The target is the beta-lactamase-inhibitor-like PepSY-like domain-containing protein from Saprospira.

Target sequence: MKYLFFLLLLALSSPSWAQRTANIAPHKLPKKVQTAFETKYPQAQVKQAIWQEVDSSYQGQFWDEANGIYVLAYFDELGKWLKSEMEVDPSSFTLAIKRFLEKEYADRTISYVLATQHPLGHYTYWIVLENETEILSLELDAYAKILYQEVEQIQIKAGEGLRP

Starting minibinder: MNATEILLEIISQGKDYDDDVELARIVFARAVEANPDYSEEEVEETYDLALRGALFYFRVKRKRRKRNR

The predicted pose of the binder on its target:
Amino acid sequence: MKYLFFLLLLALSSPSWAQRTANIAPHKLPKKVQTAFETKYPQAQVKQAIWQEVDSSYQGQFWDEANGIYVLAYFDELGKWLKSEMEVDPSSFTLAIKRFLEKEYADRTISYVLATQHPLGHYTYWIVLENETEILSLELDAYAKILYQEVEQIQIKAGEGLRP
Amino acid sequence: MNATEILLEIISQGKDYDDDVELARIVFARAVEANPDYSEEEVEETYDLALRGALFYFRVKRKRRKRNR
């Protein structure tokens, strides 16, 4: 009786929300995902990508030889392409983004940029900027509207620095 | 096996790496060991691919963690 009651209390412990991320072998991908990947990236091979299942999406990281960049492509289980992320050069910014960064963050250095291609043909930009004390993570649309913003303080012990 | 295939193999093993430079070094060392006939140019390209691959992997993971907070 006490042990049953004890086991029930353990079973009633509140589960924490956890994002489920699991590596998945290419041959275990839904066939519709394999087909969709090959259609969108005809010069890439499903077997040569890193595949993860995250919640209900399938994510493949691969080398896009046609463009000479790494890409992370996202699909649902029915083979719908959801988005793709890639590292891009700041020269790819829209004029709106260039002007916004020059106006608001001229004193910072761009560390890197991730572009996201969305199904309707628009792009969003994840931009990491830093100065001596802060790391700023921005997400902008093509019109420089802020979609996300976070500031981190660089924790410095004498002679140490945080790298992005 | 080239650097990209080795990166995929290491990451597919499910180990977390704390440092993109360390992951890049592991990938590079294994790729060069697997390809003793690489030229100096191929070795340099292998290091660039290993580093860019490891950096991209960690940068996307870091973005995901921040956006999901």

All structures and binding effects described here are inferred by computation, and none has been measured.

The first candidate carries L49A and R59I, a pair predicted to be harmless. In binder helix 3, the short alanine gives up leucine's contact with target W63. Isoleucine cannot keep arginine's salt bridge to target E87, but it stays against Y112 and reaches L114, so new nonpolar contact may offset the losses. The starting design remains the template, the best design so far, which only a superior candidate replaces.

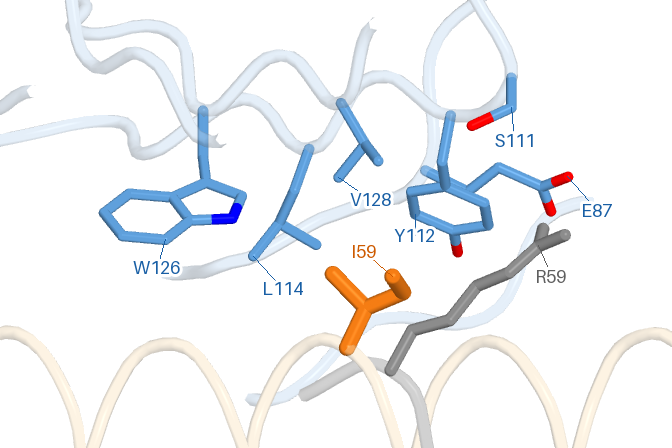
R59I beside target E87, Y112 and L114, with the old side chain gray, the new one orange and target residues blue. These views use one predicted model apiece and draw its polar contacts as dashes; a bond that most other predictions lack is treated as absent in the text.

With F56L and R69Q, computed binding goes down. Binder F56 spreads across a largely nonpolar patch of the target's strands, and the smaller leucine loses touch there with L72, E85 and L114. At the binder's tail, neutral glutamine forfeits a salt bridge to target E150. Either loss could be responsible.

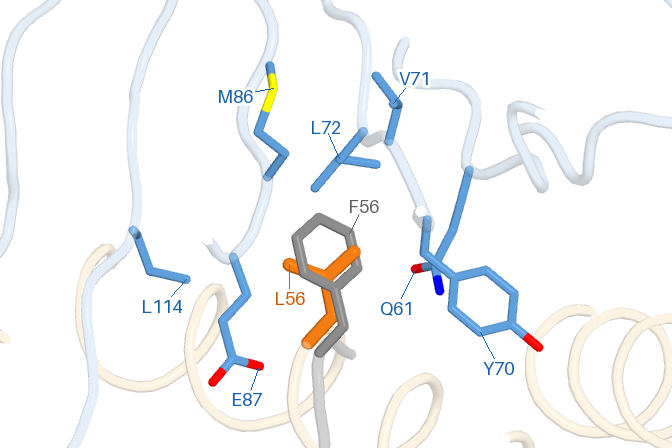
F56L among target Q61, Y70, V71, L72, M86 and L114.

The swaps E5M and V60L are predicted to be tolerated. Binder position 5, in helix 1, only grazes the target with either side chain. Leucine at 60 keeps valine's contact with target L72 and extends to E85, suggesting room for an extra carbon but little reward for it.

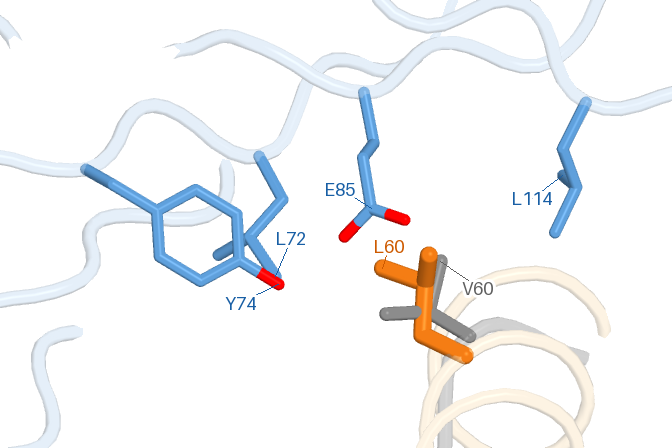
V60L near target L72, Y74 and E85.

Pairing L49Y with Y57Q gives a candidate inferior by the score. Tyrosine preserves leucine's contacts with target W63 and Y70, and glutamine adds a hydrogen bond to target Q61. However, the binder shifts, and its S12 backbone loses a hydrogen bond to target N23. The local gain may come at the expense of the overall fit.

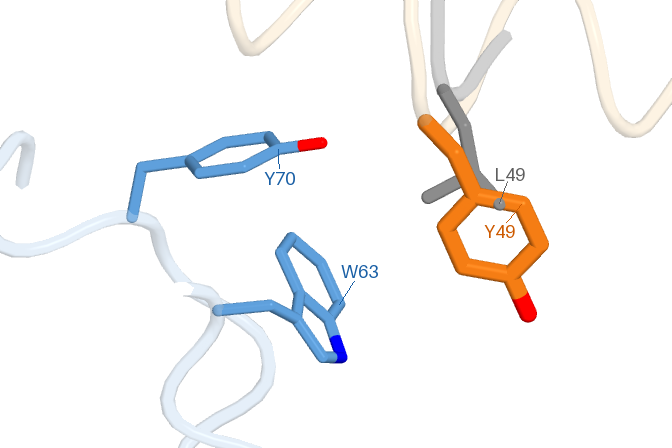
L49Y beside target W63 and Y70.

R59Q and K66R leave computed binding essentially level. Glutamine exchanges the salt bridge to target E87 for contact with L114. Arginine at 66 conserves the positive charge and most of lysine's interactions, including those with target W126 and E152, which may explain its easy accommodation.

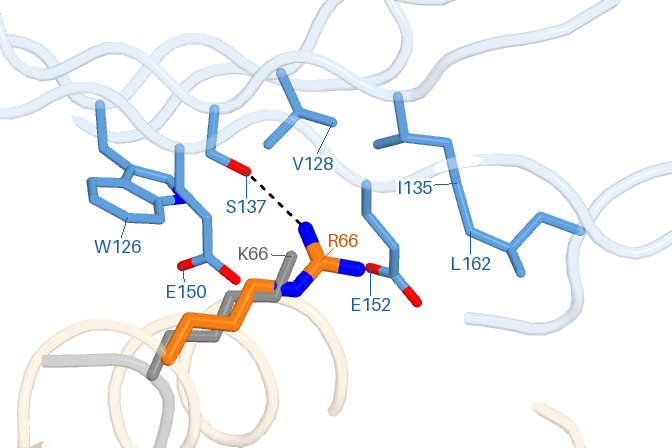
K66R among target W126, S137, E150 and E152.

The combination of L8M, G53V, F56E and R64A is predicted to be severely damaging. No reliable bound arrangement emerges, so only the old contacts offer clues. F56E would put a negative charge against nonpolar target residues and near E85 and E87, while G53V adds bulk close to target Q61 and Y70. Both are plausible causes, though neither is isolated.

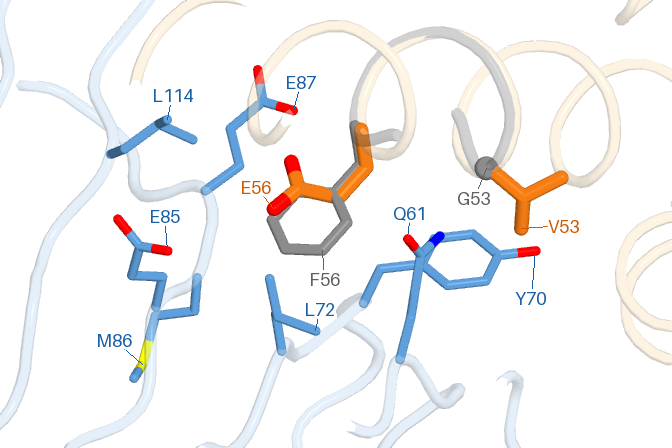
F56E and G53V laid onto the template's pose, near target Q61, Y70, E85 and E87.

With R59Q and R64Q, the modelled interface improves, and this candidate becomes the template. Binder Q64 keeps the hydrogen bond to target Q59 and adds one to Y74, as suits an amide that can both donate and accept. The binder's own Q59 rests on target Y112 without the former salt bridge. Since R59Q brought no gain alongside K66R, R64Q is the likelier contributor.

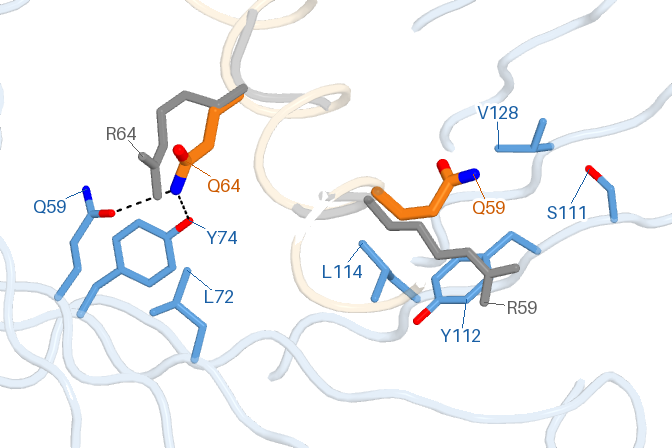
R64Q and R59Q with target Q59, Y74 and Y112.

Under S12T, L55Y, F56Q and K63W, computed binding falls steeply. The binder can no longer be placed with confidence. Glutamine would make the greasy contact at 56 polar, and tryptophan would remove lysine's salt bridge to target E85 and probably its hydrogen bond to T116. These are reasonable suspects, but the swaps cannot be judged separately.

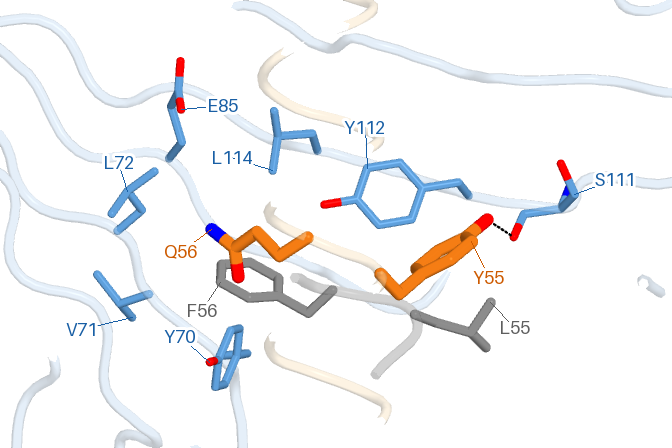
F56Q and L55Y near target Y70, L72, Y112 and L114.

L55R with the reversal Q64R is predicted to be neutral. Arginine at 55 lies against target Y112, as leucine does, and adds a hydrogen bond to the S111 backbone. Arginine at 64 now bonds to both target Q59 and Y74, so that arrangement is not unique to glutamine. Binder K61 loses its bond to target Q52, and the template stands.

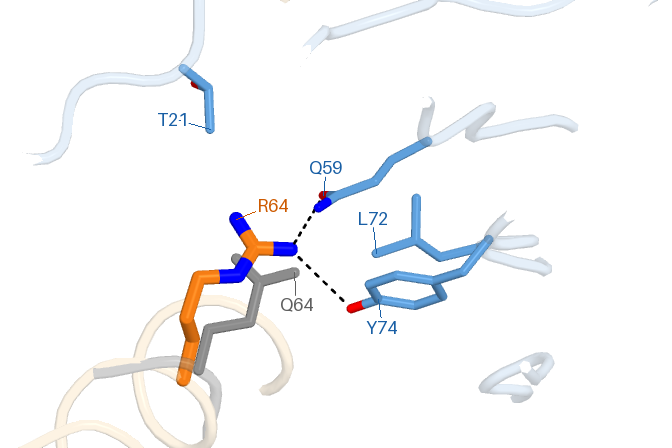
Q64R beside target Q59 and Y74.

When G53N accompanies F56L, the modelled interface deteriorates sharply, leaving no dependable pose. The template's G53 sits close to target Y70, where asparagine might crowd the surface or bury a polar group just as the side chain at 56 shrinks. No new contacts are available to confirm this.

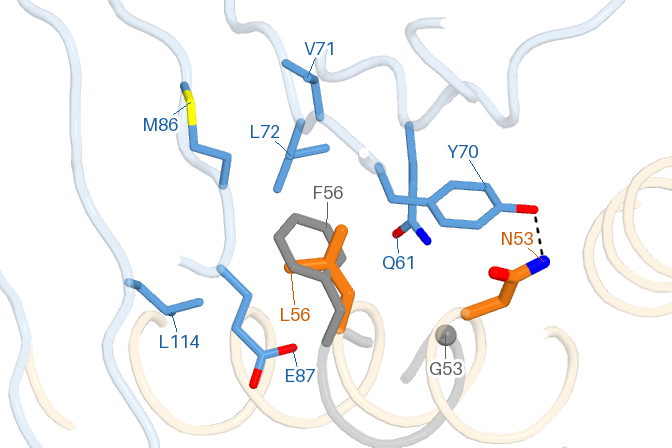
F56L and G53N near target Q61, Y70 and M86.

A candidate bearing L7V, L55A, F56L and Y57F is on a par with the template by the score. Leucine at 56 again covers less of the target, and alanine at 55 nearly lets go of target Y112. Meanwhile, binder position 7 moves from target Y70 to I50, and F57 settles against target Q52. These contacts may compensate, and a ring at 56 appears dispensable in this setting.

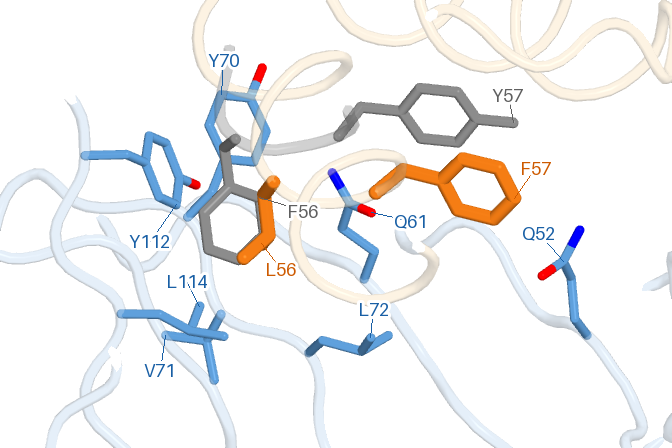
F56L and Y57F with target Q52, Q61, Y70 and V71.

Together, T4I, I11Q, G53F and N68A are predicted to be harmful. Binder Q11 engages target N23, and F53 finds room against target I50, Q61 and Y70. Yet isoleucine at 4 loses threonine's packing against target W63 and Y70, and binder S12, L55 and R62 each shed an interaction. Added contacts apparently fail to repay those displaced.

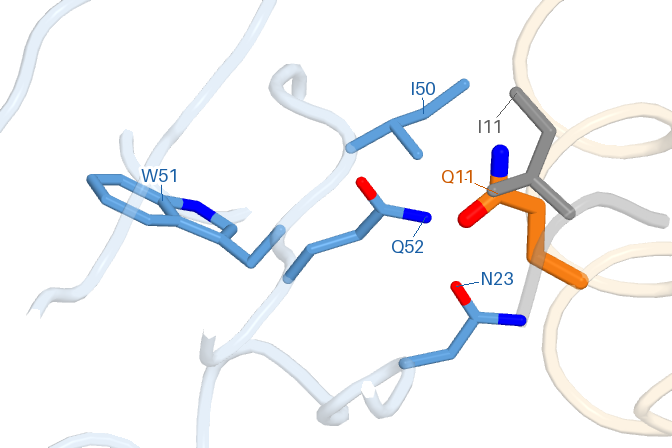
I11Q near target N23 and I50, with the old binder laid onto the new pose.

L55F and F56I make a candidate far inferior by the score. The ring at 55 touches target E87 and Y112, but isoleucine at 56 loses target Q61, V71, E85 and E87, along with a backbone hydrogen bond to Y112. Isoleucine branches next to the backbone and favors helices less than leucine, so shape may matter here as well as hydrophobicity. L55F could share the blame.

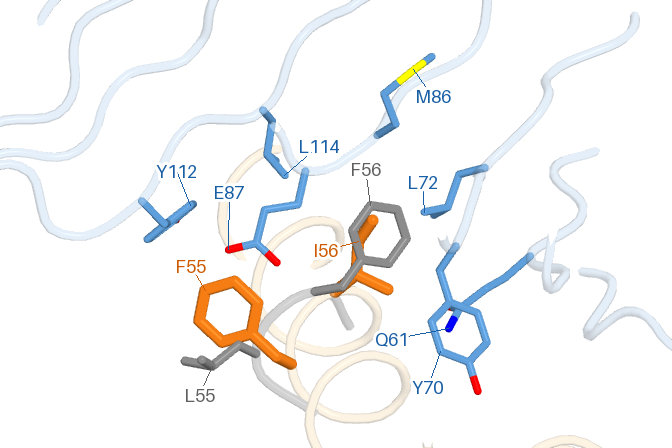
F56I and L55F among target Y70, L72, M86, E87 and Y112.

The set L7I, L8E, R52Q and Q59R is predicted to be highly advantageous, and all four swaps enter the template. Binder I7 spans target I50 and Y70, where leucine met only Y70, and E8 maintains contact with I50. Glutamine at binder position 52 stays against target Y70 but releases W63, G68 and E87. The restored R59 takes over the salt bridge to E87. Better seating of helix 1 and the relocated charge pair may both contribute.

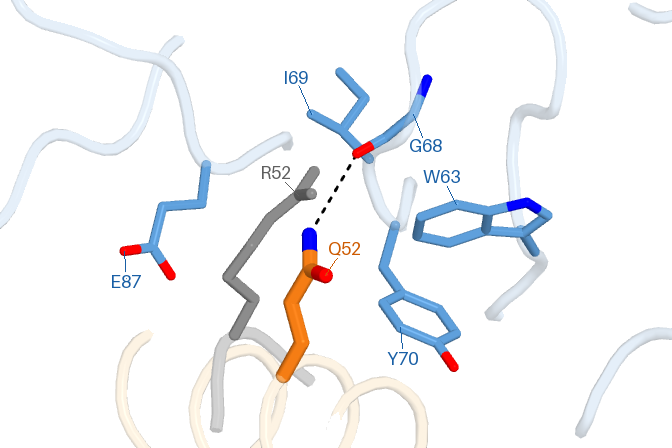
R52Q beside target W63, G68, Y70 and E87.

With Q52W and F56L, computed binding goes far down. Tryptophan, despite its size, contacts only target Y70, while leucine covers less than phenylalanine. The binder shifts, pulling its I7 off target Y70 and its L49 off W63. Because F56L was tolerated in other company, bulk at 52 is a plausible cause.

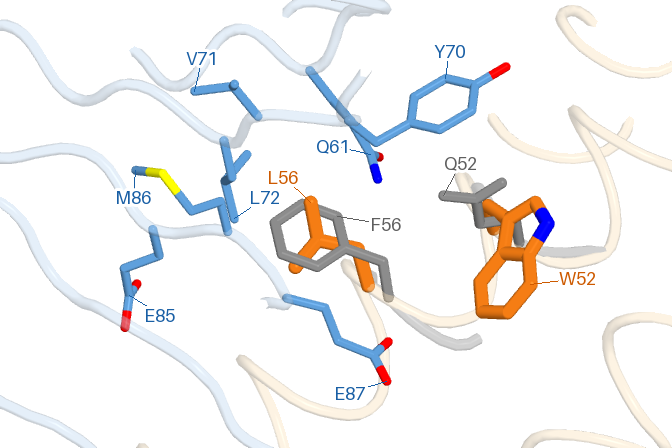
F56L and Q52W near target Y70, V71 and M86.

A50F with V60R is predicted to be very harmful. Binder position 50, previously outside the interface, now meets F5 and L8 near the target's N terminus. Arginine at 60 retains target L72 and E85 but loses L114. The pose changes and helix 1 loses its hold on target I50 and Y70, suggesting that one or both larger side chains disturb the fit.

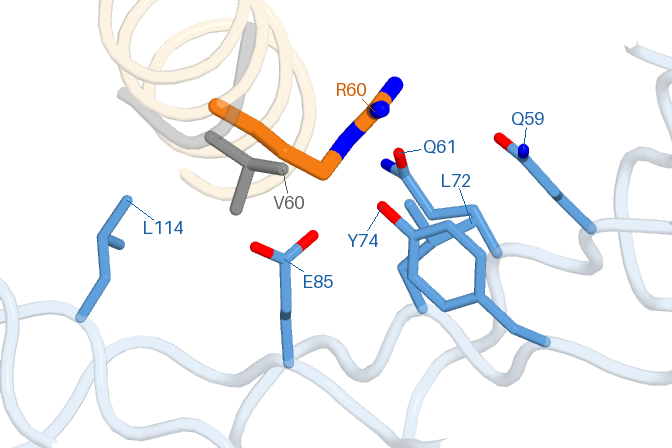
V60R among target L72, Y74, E85 and L114.

F28K with F56L is predicted to be helpful, and both swaps are kept. Binder position 28, in helix 2, makes no lasting target contact before or after. Leucine at 56 holds target Y70, V71, L72 and M86 while giving up Q61, E85, E87 and L114. Binder T4 and S12 regain hydrogen bonds to target Y70 and N23, respectively. The contacts at the swapped positions do not explain the gain, which might reflect an indirect effect on how the helices sit.

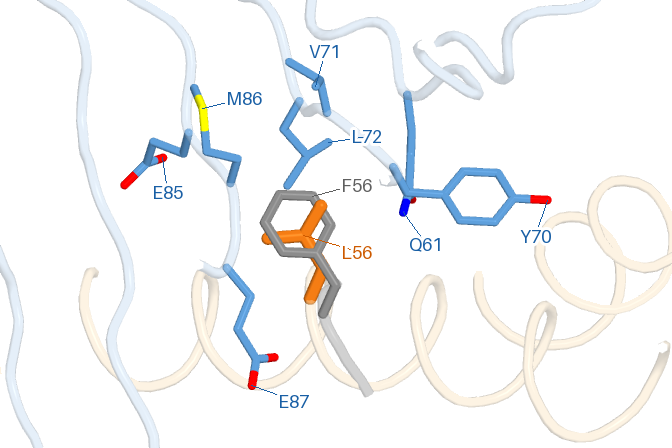
F56L against target Y70, V71, L72 and M86.

This candidate is the best overall, with a confidently modelled interface and predicted binding far above that of the start. It carries L7I, L8E, F28K, R52Q, F56L and R64Q.

Final sequence: MNATEIIEEIISQGKDYDDDVELARIVKARAVEANPDYSEEEVEETYDLALQGALLYFRVKRKQRKRNR

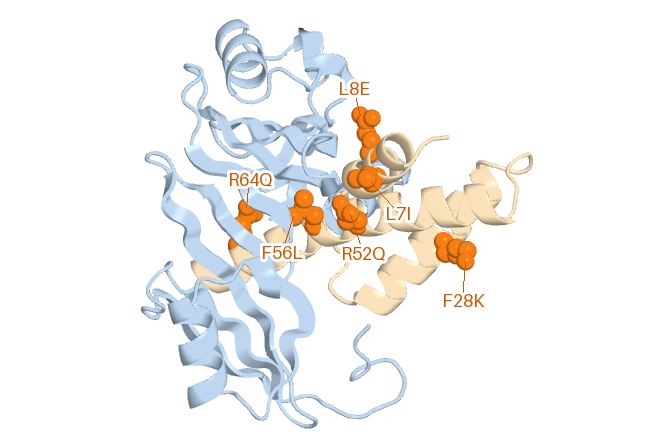
The final complex, with the target pale blue, the binder pale orange and side chains that differ from the start as orange spheres.

The predictions favor a binder whose helix 3 lays nonpolar side chains across the target's strands. Position 56 suits phenylalanine or, depending on the accompanying swaps, leucine, facing target Y70, V71, L72 and M86. Valine or leucine at 60 covers target L72. Helix 1 supplies a second foothold, with T4 and I7 against target I50 and Y70 and the S12 backbone bonded to target N23.

Around this center, the favored design offers polar partners. Glutamine serves at binder positions 52 and 64, although arginine is tolerated at 64. Binder R59, K63, K66, R67 and R69 meet target E87, E85, E152, E139 and E150, respectively. Position 59 also accepts uncharged residues in some settings, and 66 accepts arginine.

The predictions disfavor candidates with glutamate, glutamine or isoleucine at 56, replacements for G53, arginine at 60, or large aromatic residues at 49, 50, 52, 55 or 63. Each of these warnings comes from combined swaps, so their shared lesson is the firmer one: a new local contact seldom helps computed binding if it unseats the rest of the binder.